Researcher: An exposed phenylalanine stands out from a loop at this site on phosphoribosylaminoimidazole carboxylase from Polaribacter. The binder is a helical miniprotein of 77 residues.

Target, possibly one domain of the enzyme: MSFNTDLNNPSLINAQTPGGFAELPGGIKGILLFNKNGFDNGFVAFDRLCPQNKCVTPMTFKNRLLKCVCHESTYSVDFGGAPQTDGFECPAIEYRVTKNGSSIRISNF

Starting binder: QSPTILALRSMYDELLGSGQGVKVLTKLNPRKLKESIQYLRETSREFKKTGDPEYIKMAETIDKFVKDFLAEYRRKQ

Predicted complex (target, then binder):
Amino acid sequence: MSFNTDLNNPSLINAQTPGGFAELPGGIKGILLFNKNGFDNGFVAFDRLCPQNKCVTPMTFKNRLLKCVCHESTYSVDFGGAPQTDGFECPAIEYRVTKNGSSIRISNF
Amino acid sequence: QSPTILALRSMYDELLGSGQGVKVLTKLNPRKLKESIQYLRETSREFKKTGDPEYIKMAETIDKFVKDFLAEYRRKQ
């Protein structure tokens, strides 16, 4: 998968600041793009698919946590999608983000 | 202070000062833990490159967190 966008796109206005995010089309259940620190290494992207099986509802996002409504499990976007909830081992699916100026590429390689 | 610096300070104070970062890092497998520590060190370096006293202060907070976490993590091995 490869998805290209630009920070100047109006749909990404909230991703331009640290702590900000954008929900983008693509991936399996949509892509969450999150800005951890405002620098190039701080842009991270996750699929909104619950990494535990048998949930089709895209994960919600609040307070830097992705949440699966089927399992009530949460996943940290600050640390590679790591599960915050005991009993879950699979992290959220993380995509590679490449930023060059305002250009953003999100891919799964 | 700029809105960007205020947002970053609030985020890192919450993440690193609340114990949340320790909880997340202690549950990671060794590969993910290494990657997370590398991210924190890279971020500290980028913050120091700005030359801005407020970014440098945040970098020092990050550096202290990493040092303290790894010392405790190694003690428990």

How do they meet?

Modeller: The structures are all models, so every effect on binding is a prediction rather than a measurement. That phenylalanine is target Phe79, touched by binder Leu15, Val24 and Leu25. The binder's first helix lies against target Pro18, and its third covers target Asn37 and Phe39.

Researcher: Take Pro3→Ala + Ser36→Met in the binder. Pro3, in the first helix, has no steady contact, and Ser36, in the third, only grazes target Phe79.

Modeller: The pair is predicted to be harmless, without improving on the start. Ala3 remains free and Met36 rests on Phe79, but binder Leu28 loses target Ala82. The gain and loss may cancel.

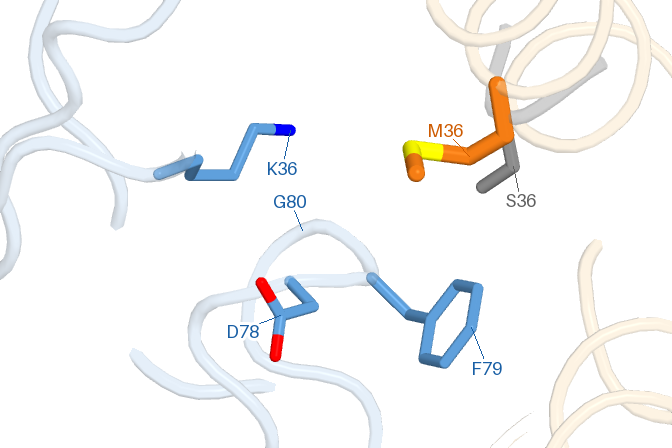
Ser36→Met near target Lys36, Asp78, Phe79 and Gly80, with the old side chain gray, the new one orange and target residues blue. Only one of the repeated predictions is pictured each time, with dashes for its possible hydrogen bonds; a bond that most other predictions lack is treated as absent in the text.

Researcher: What about Ala7→Val + Leu8→Tyr in the first helix? Ala7 has no consistent partner, while Leu8 touches target Pro18 and Asn37.

Modeller: Predicted binding is about the same, so the starting design stays the current lead. The pose shifts, with Val7 on Pro18 and Tyr8 keeping only Asn37. Binder Met11 gains target Asp78 and Phe79, while binder Lys27 loses its salt bridge to target Asp86. It looks like an even exchange.

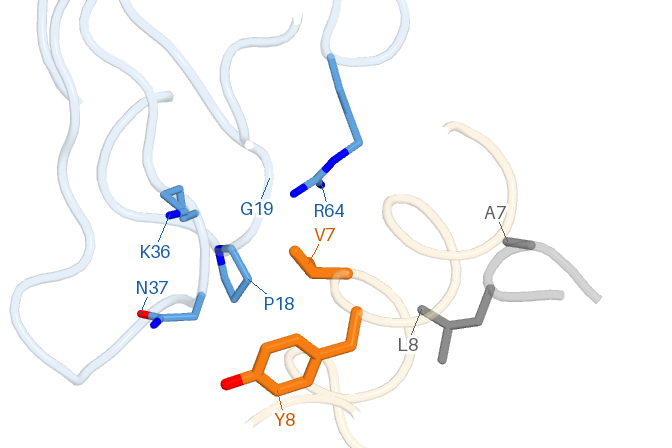
Ala7→Val + Leu8→Tyr near target Pro18, Asn37 and Arg64, with the old binder laid onto the new pose.

Researcher: And Met11→Val? That first-helix methionine lies against target Pro18, Gly19 and Arg64.

Modeller: This design is a far better predicted binder and becomes the current lead. The binder settles differently, putting Val11 against target Asp78 and Phe79. Binder Pro3 and Ala7 now meet Pro18, and Thr4 hydrogen-bonds to the backbone of target Asn37. The shorter side chain may let the whole helix seat better.

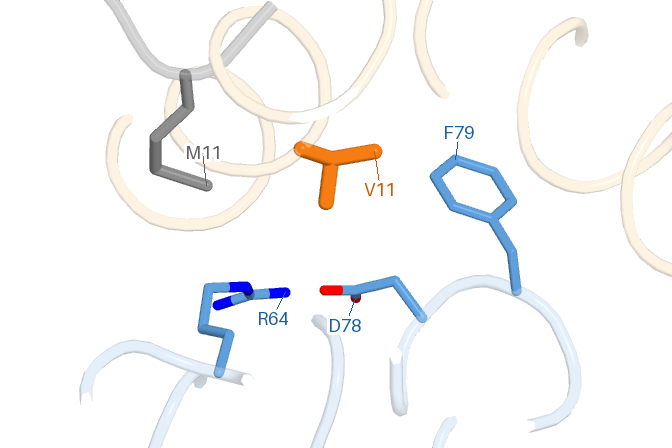
Met11→Val near target Arg64, Asp78 and Phe79, with the old binder laid onto the new pose.

Researcher: Consider Leu25→Lys + Leu40→Met. Leu25, in the second helix, now just brushes target Phe79, and Leu40, in the third, presses against it.

Modeller: Predicted binding is much weaker, and no reliable pose emerges. A charge beside the ring or a reshaped hydrophobic contact could be responsible, but this design cannot separate them.

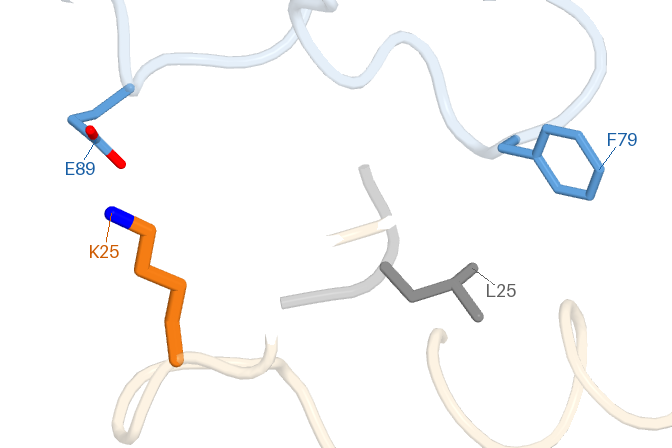
Leu25→Lys near target Phe79 and Glu89, with the variant laid onto the earlier design's pose.

Researcher: What does Leu8→Tyr do alone? In the current lead, Leu8 contacts target Asn37.

Modeller: It is expected to reduce affinity. Tyr8 hydrogen-bonds to Asn37 and reaches target Phe39, but binder Ala7 leaves target Pro18 and binder Glu46 leaves Phe39. Accommodating the tyrosine in this pose may cost more than its hydrogen bond returns.

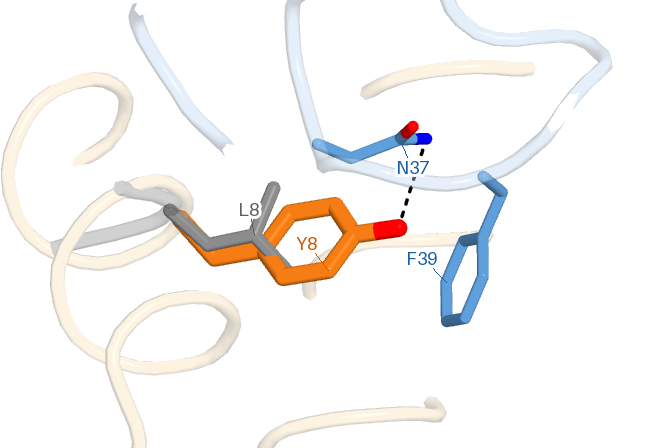
Leu8→Tyr beside target Asn37 and Phe39.

Researcher: How about Leu40→Gln, at the leucine resting on target Phe79?

Modeller: That is predicted to be very harmful, leaving no dependable placement of the binder. A polar amide is probably a poor substitute for leucine's hydrophobic surface against an aromatic ring.

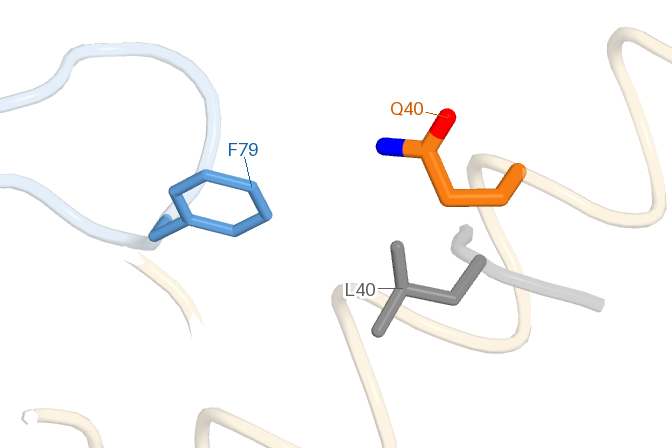
Leu40→Gln beside target Phe79.

Researcher: Next is Glu14→Asp + Leu15→Pro, in the first helix. Glu14 hydrogen-bonds to target Ser76 and Gln84 and sits near the like charge of Asp78. Leu15 touches Phe79.

Modeller: The design is a far poorer predicted binder, with no trustworthy pose. Proline lacks the backbone hydrogen a helix needs and may distort it, while aspartate keeps the negative charge with less reach. Either could contribute.

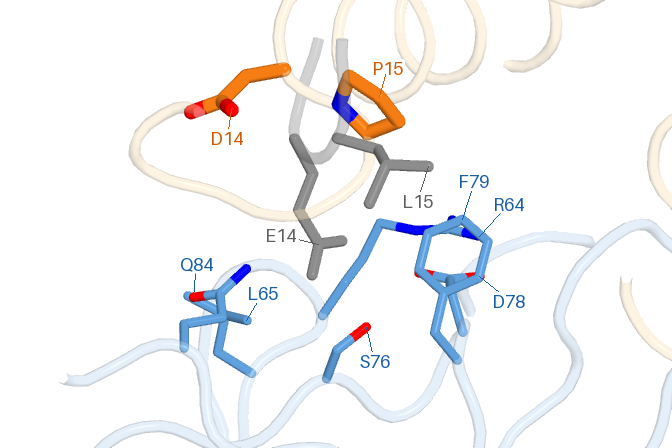
Glu14→Asp + Leu15→Pro near target Ser76, Asp78, Phe79 and Gln84, with the variant laid onto the earlier design's pose.

Researcher: And Glu14→Gln, replacing that same glutamate by target Ser76, Gln84 and Asp78?

Modeller: It is expected to enhance affinity, and the current lead now carries Val11 and Gln14. The glutamine trades the old hydrogen bonds for one to the backbone of target Asn63. Binder Ser10 loses target Arg64, and Lys32 loses target Gly80. Relief of the repulsion from Asp78 plausibly outweighs those losses.

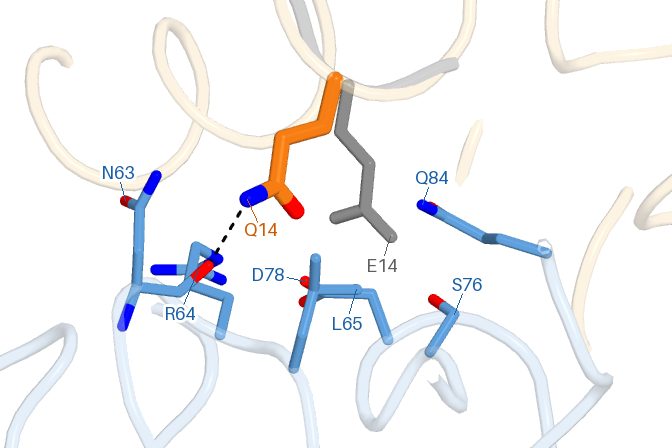
Glu14→Gln among target Asn63, Ser76, Asp78 and Gln84.

Researcher: What about Leu28→Met? This leucine, in the loop after the second helix, touches target Phe79, Gly80 and Ala82.

Modeller: Predicted binding is weaker. Met28 holds on to Phe79 but not Gly80 or Ala82. Leucine's forked tip seems to fit this stretch of the target better than an unbranched chain.

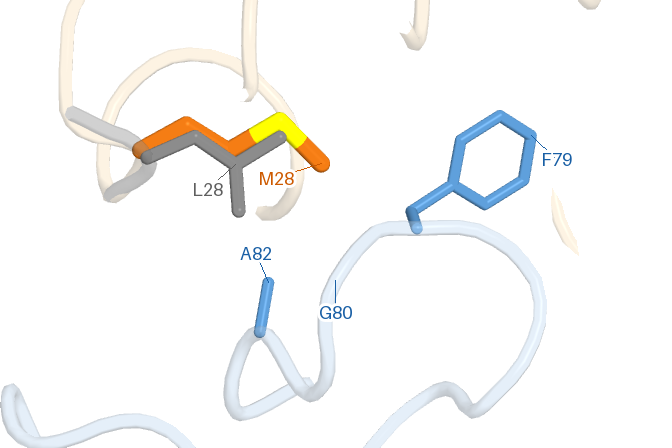
Leu28→Met beside target Phe79, Gly80 and Ala82.

Researcher: Take Ala7→Lys, where the alanine sits against target Pro18.

Modeller: The mutation is expected to reduce affinity sharply. Lys7 touches Pro18 and Gly19, but binder Pro3 comes off Pro18 and Thr4 loses target Asn37, hydrogen bond included. A long, charged side chain probably pries the start of the helix away.

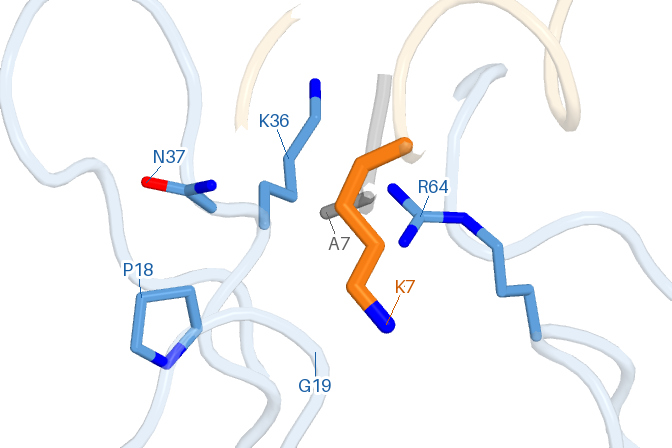
Ala7→Lys near target Pro18, Gly19, Asn37 and Arg64.

Researcher: How does Val11→Met + Gln38→Glu fare? Val11 currently touches target Phe79, and Gln38, in the third helix, has no lasting contact.

Modeller: Together they are predicted to be helpful, and both join Gln14 in the current lead. Met11 spans target Arg64, Asp78 and Phe79, rather than returning to Pro18. Binder Ala7 gains a backbone hydrogen bond to Arg64, and Gln14 moves from target Asn63 to Leu65 and Gln84. Methionine may fill this pose more fully. Glu38 makes no steady contact, but it could act through charge or helix stability, so the credit stays with the pair.

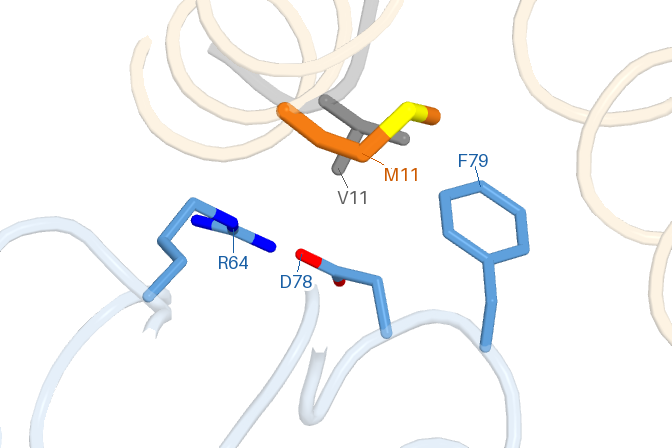
Val11→Met beside target Arg64, Asp78 and Phe79.

Researcher: What about Leu40→Met on its own, again replacing the leucine on target Phe79?

Modeller: Predicted binding is far weaker. Met40 still touches the ring, yet binder Pro3 and Ala7 lose target Pro18, and Thr4 loses its hydrogen bond to target Asn37. New contacts elsewhere evidently don't compensate. Since glutamine also fares badly here, leucine's shape seems to matter as well as its hydrophobicity.

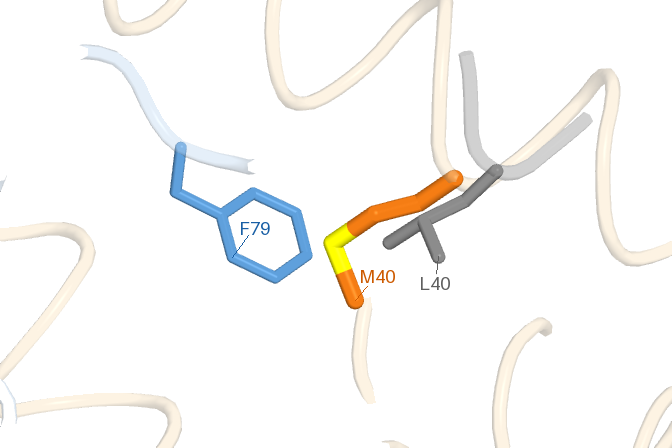
Leu40→Met beside target Phe79.

Researcher: And Lys32→Gly? That third-helix lysine touches target Gly80 and forms a salt bridge with Glu94.

Modeller: Predicted affinity hardly changes, and the current lead stays. Gly32 has neither contact, while binder Leu28 picks up target Gly80 and Ala82. The salt bridge may be worth little, as is common for those exposed to water.

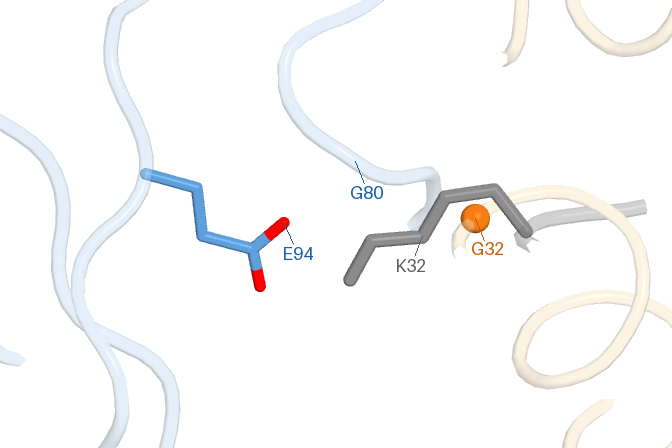
Lys32→Gly near target Gly80 and Glu94.

Researcher: Consider Glu46→Leu, in the third helix, where the glutamate scarcely reaches target Phe39.

Modeller: It is predicted to be harmless but brings no advantage. Leu46 does settle against Phe39, so extra hydrophobic contact at this edge apparently adds little.

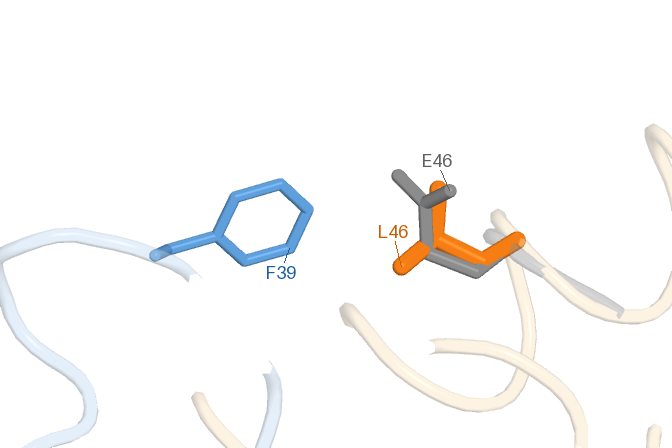
Glu46→Leu beside target Phe39.

Researcher: What about Pro3→Leu? The proline now rests on target Pro18.

Modeller: The design is about as good a predicted binder as the current lead, which stands. Leu3 keeps Pro18, though binder Thr4 loses some packing with target Asn37 and Lys32 with Gly80. The end of the helix probably has room for either side chain.

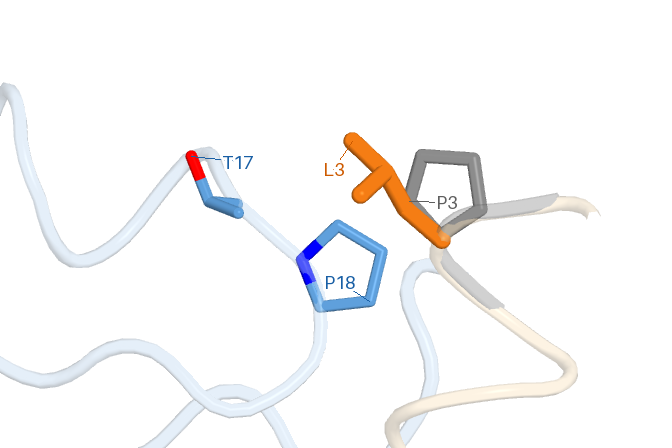
Pro3→Leu beside target Thr17 and Pro18.

Researcher: And Ser36→Leu? In this pose the serine lies against target Phe79.

Modeller: That is predicted to be severely harmful. Leu36 touches Phe79 too, but binder Gln14 and Lys23 lose their hydrogen bonds to target Gln84, and Gln20 comes away from it. Leucine may crowd the ring and displace that loop. The methionine tolerated earlier is more flexible, and it sits in a different pose alongside another mutation.

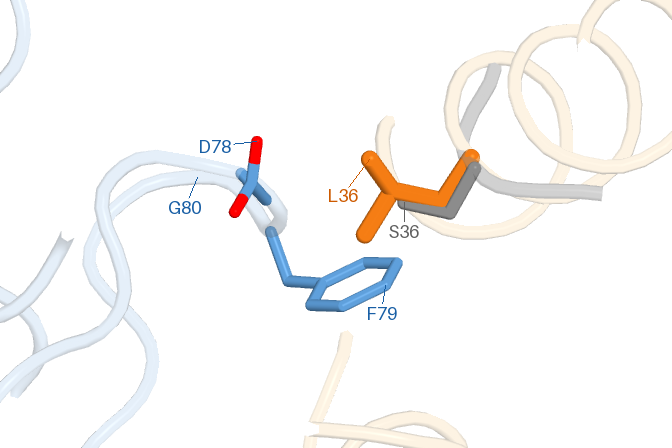
Ser36→Leu near target Asp78, Phe79 and Gly80.

Researcher: Take Leu8→Phe, at the leucine touching target Asn37.

Modeller: Predicted binding is essentially unchanged, so it isn't carried forward. Phe8 keeps Asn37 and adds target Phe39, while binder Thr4 loses packing on Asn37. A ring can apparently fit here. Tyrosine's poorer showing alone could reflect its hydroxyl or the different surrounding sequence.

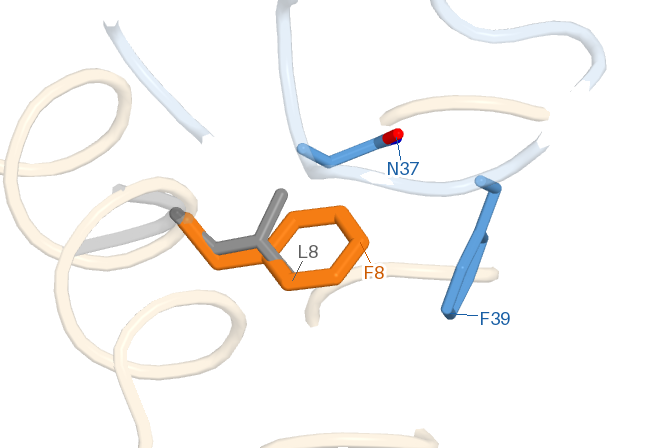
Leu8→Phe beside target Asn37 and Phe39.

Researcher: How about Met11→Val + Leu28→Val? Met11 covers target Arg64, Asp78 and Phe79, and Leu28 touches Phe79.

Modeller: The pair is expected to reduce affinity. Both valines reach Phe79, but position 11 loses Arg64 and Asp78, and binder Gln14 exchanges target Leu65 and Gln84 for Asn63. The shorter side chains may leave the interface underfilled, though neither can be blamed alone.

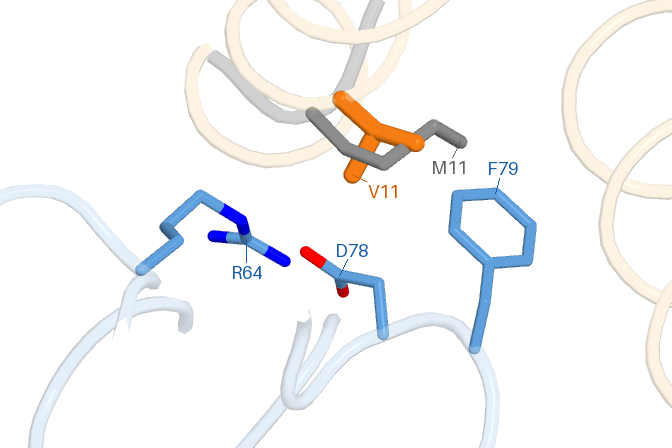
Met11→Val near target Arg64, Asp78 and Phe79.

Researcher: Which design comes out best overall?

Modeller: The one with Glu14→Gln + Gln38→Glu, a far better predicted binder than the start. Position 11 is methionine again, now with different partners.

Final binder: QSPTILALRSMYDQLLGSGQGVKVLTKLNPRKLKESIEYLRETSREFKKTGDPEYIKMAETIDKFVKDFLAEYRRKQ

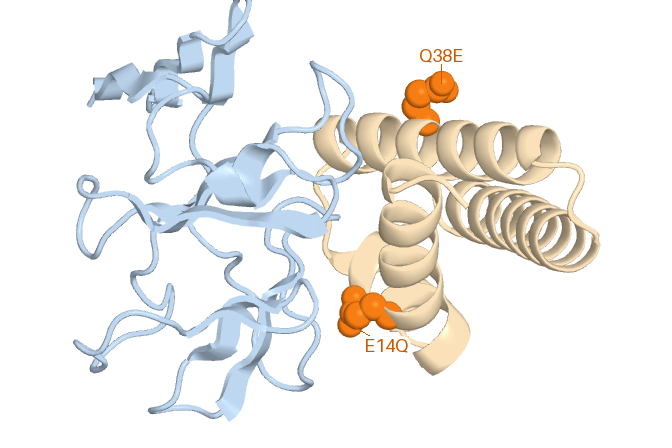
The final complex, with the target pale blue, the binder pale orange and side chains that differ from the start as orange spheres.

Researcher: So what does this target want from a binder?

Modeller: The predictions favor a closely fitted, mostly hydrophobic pocket around target Phe79, formed by binder Met11, Leu15, Val24, Leu25, Leu28, Ser36, Tyr39 and Leu40. They favor leucine at 40 and 28, and serine over leucine at 36. Position 11 suits a hydrophobic residue whose best size seems to depend on context.

They also favor a small residue at binder position 7 against target Pro18, with Thr4 bonded to the backbone of target Asn37. Near target Asp78, position 14 prefers neutral glutamine, and the best design holds target Gln84 through Gln14, Gln20 and Lys23. Binder positions 3, 32 and 46 look tolerant, and 8 accepts leucine or phenylalanine. They argue against an acid at 14, lysine at 7, glutamine or methionine at 40, and probably proline within the first helix. A new contact seldom pays if it loosens the hold on target Pro18, Asn37 or Gln84.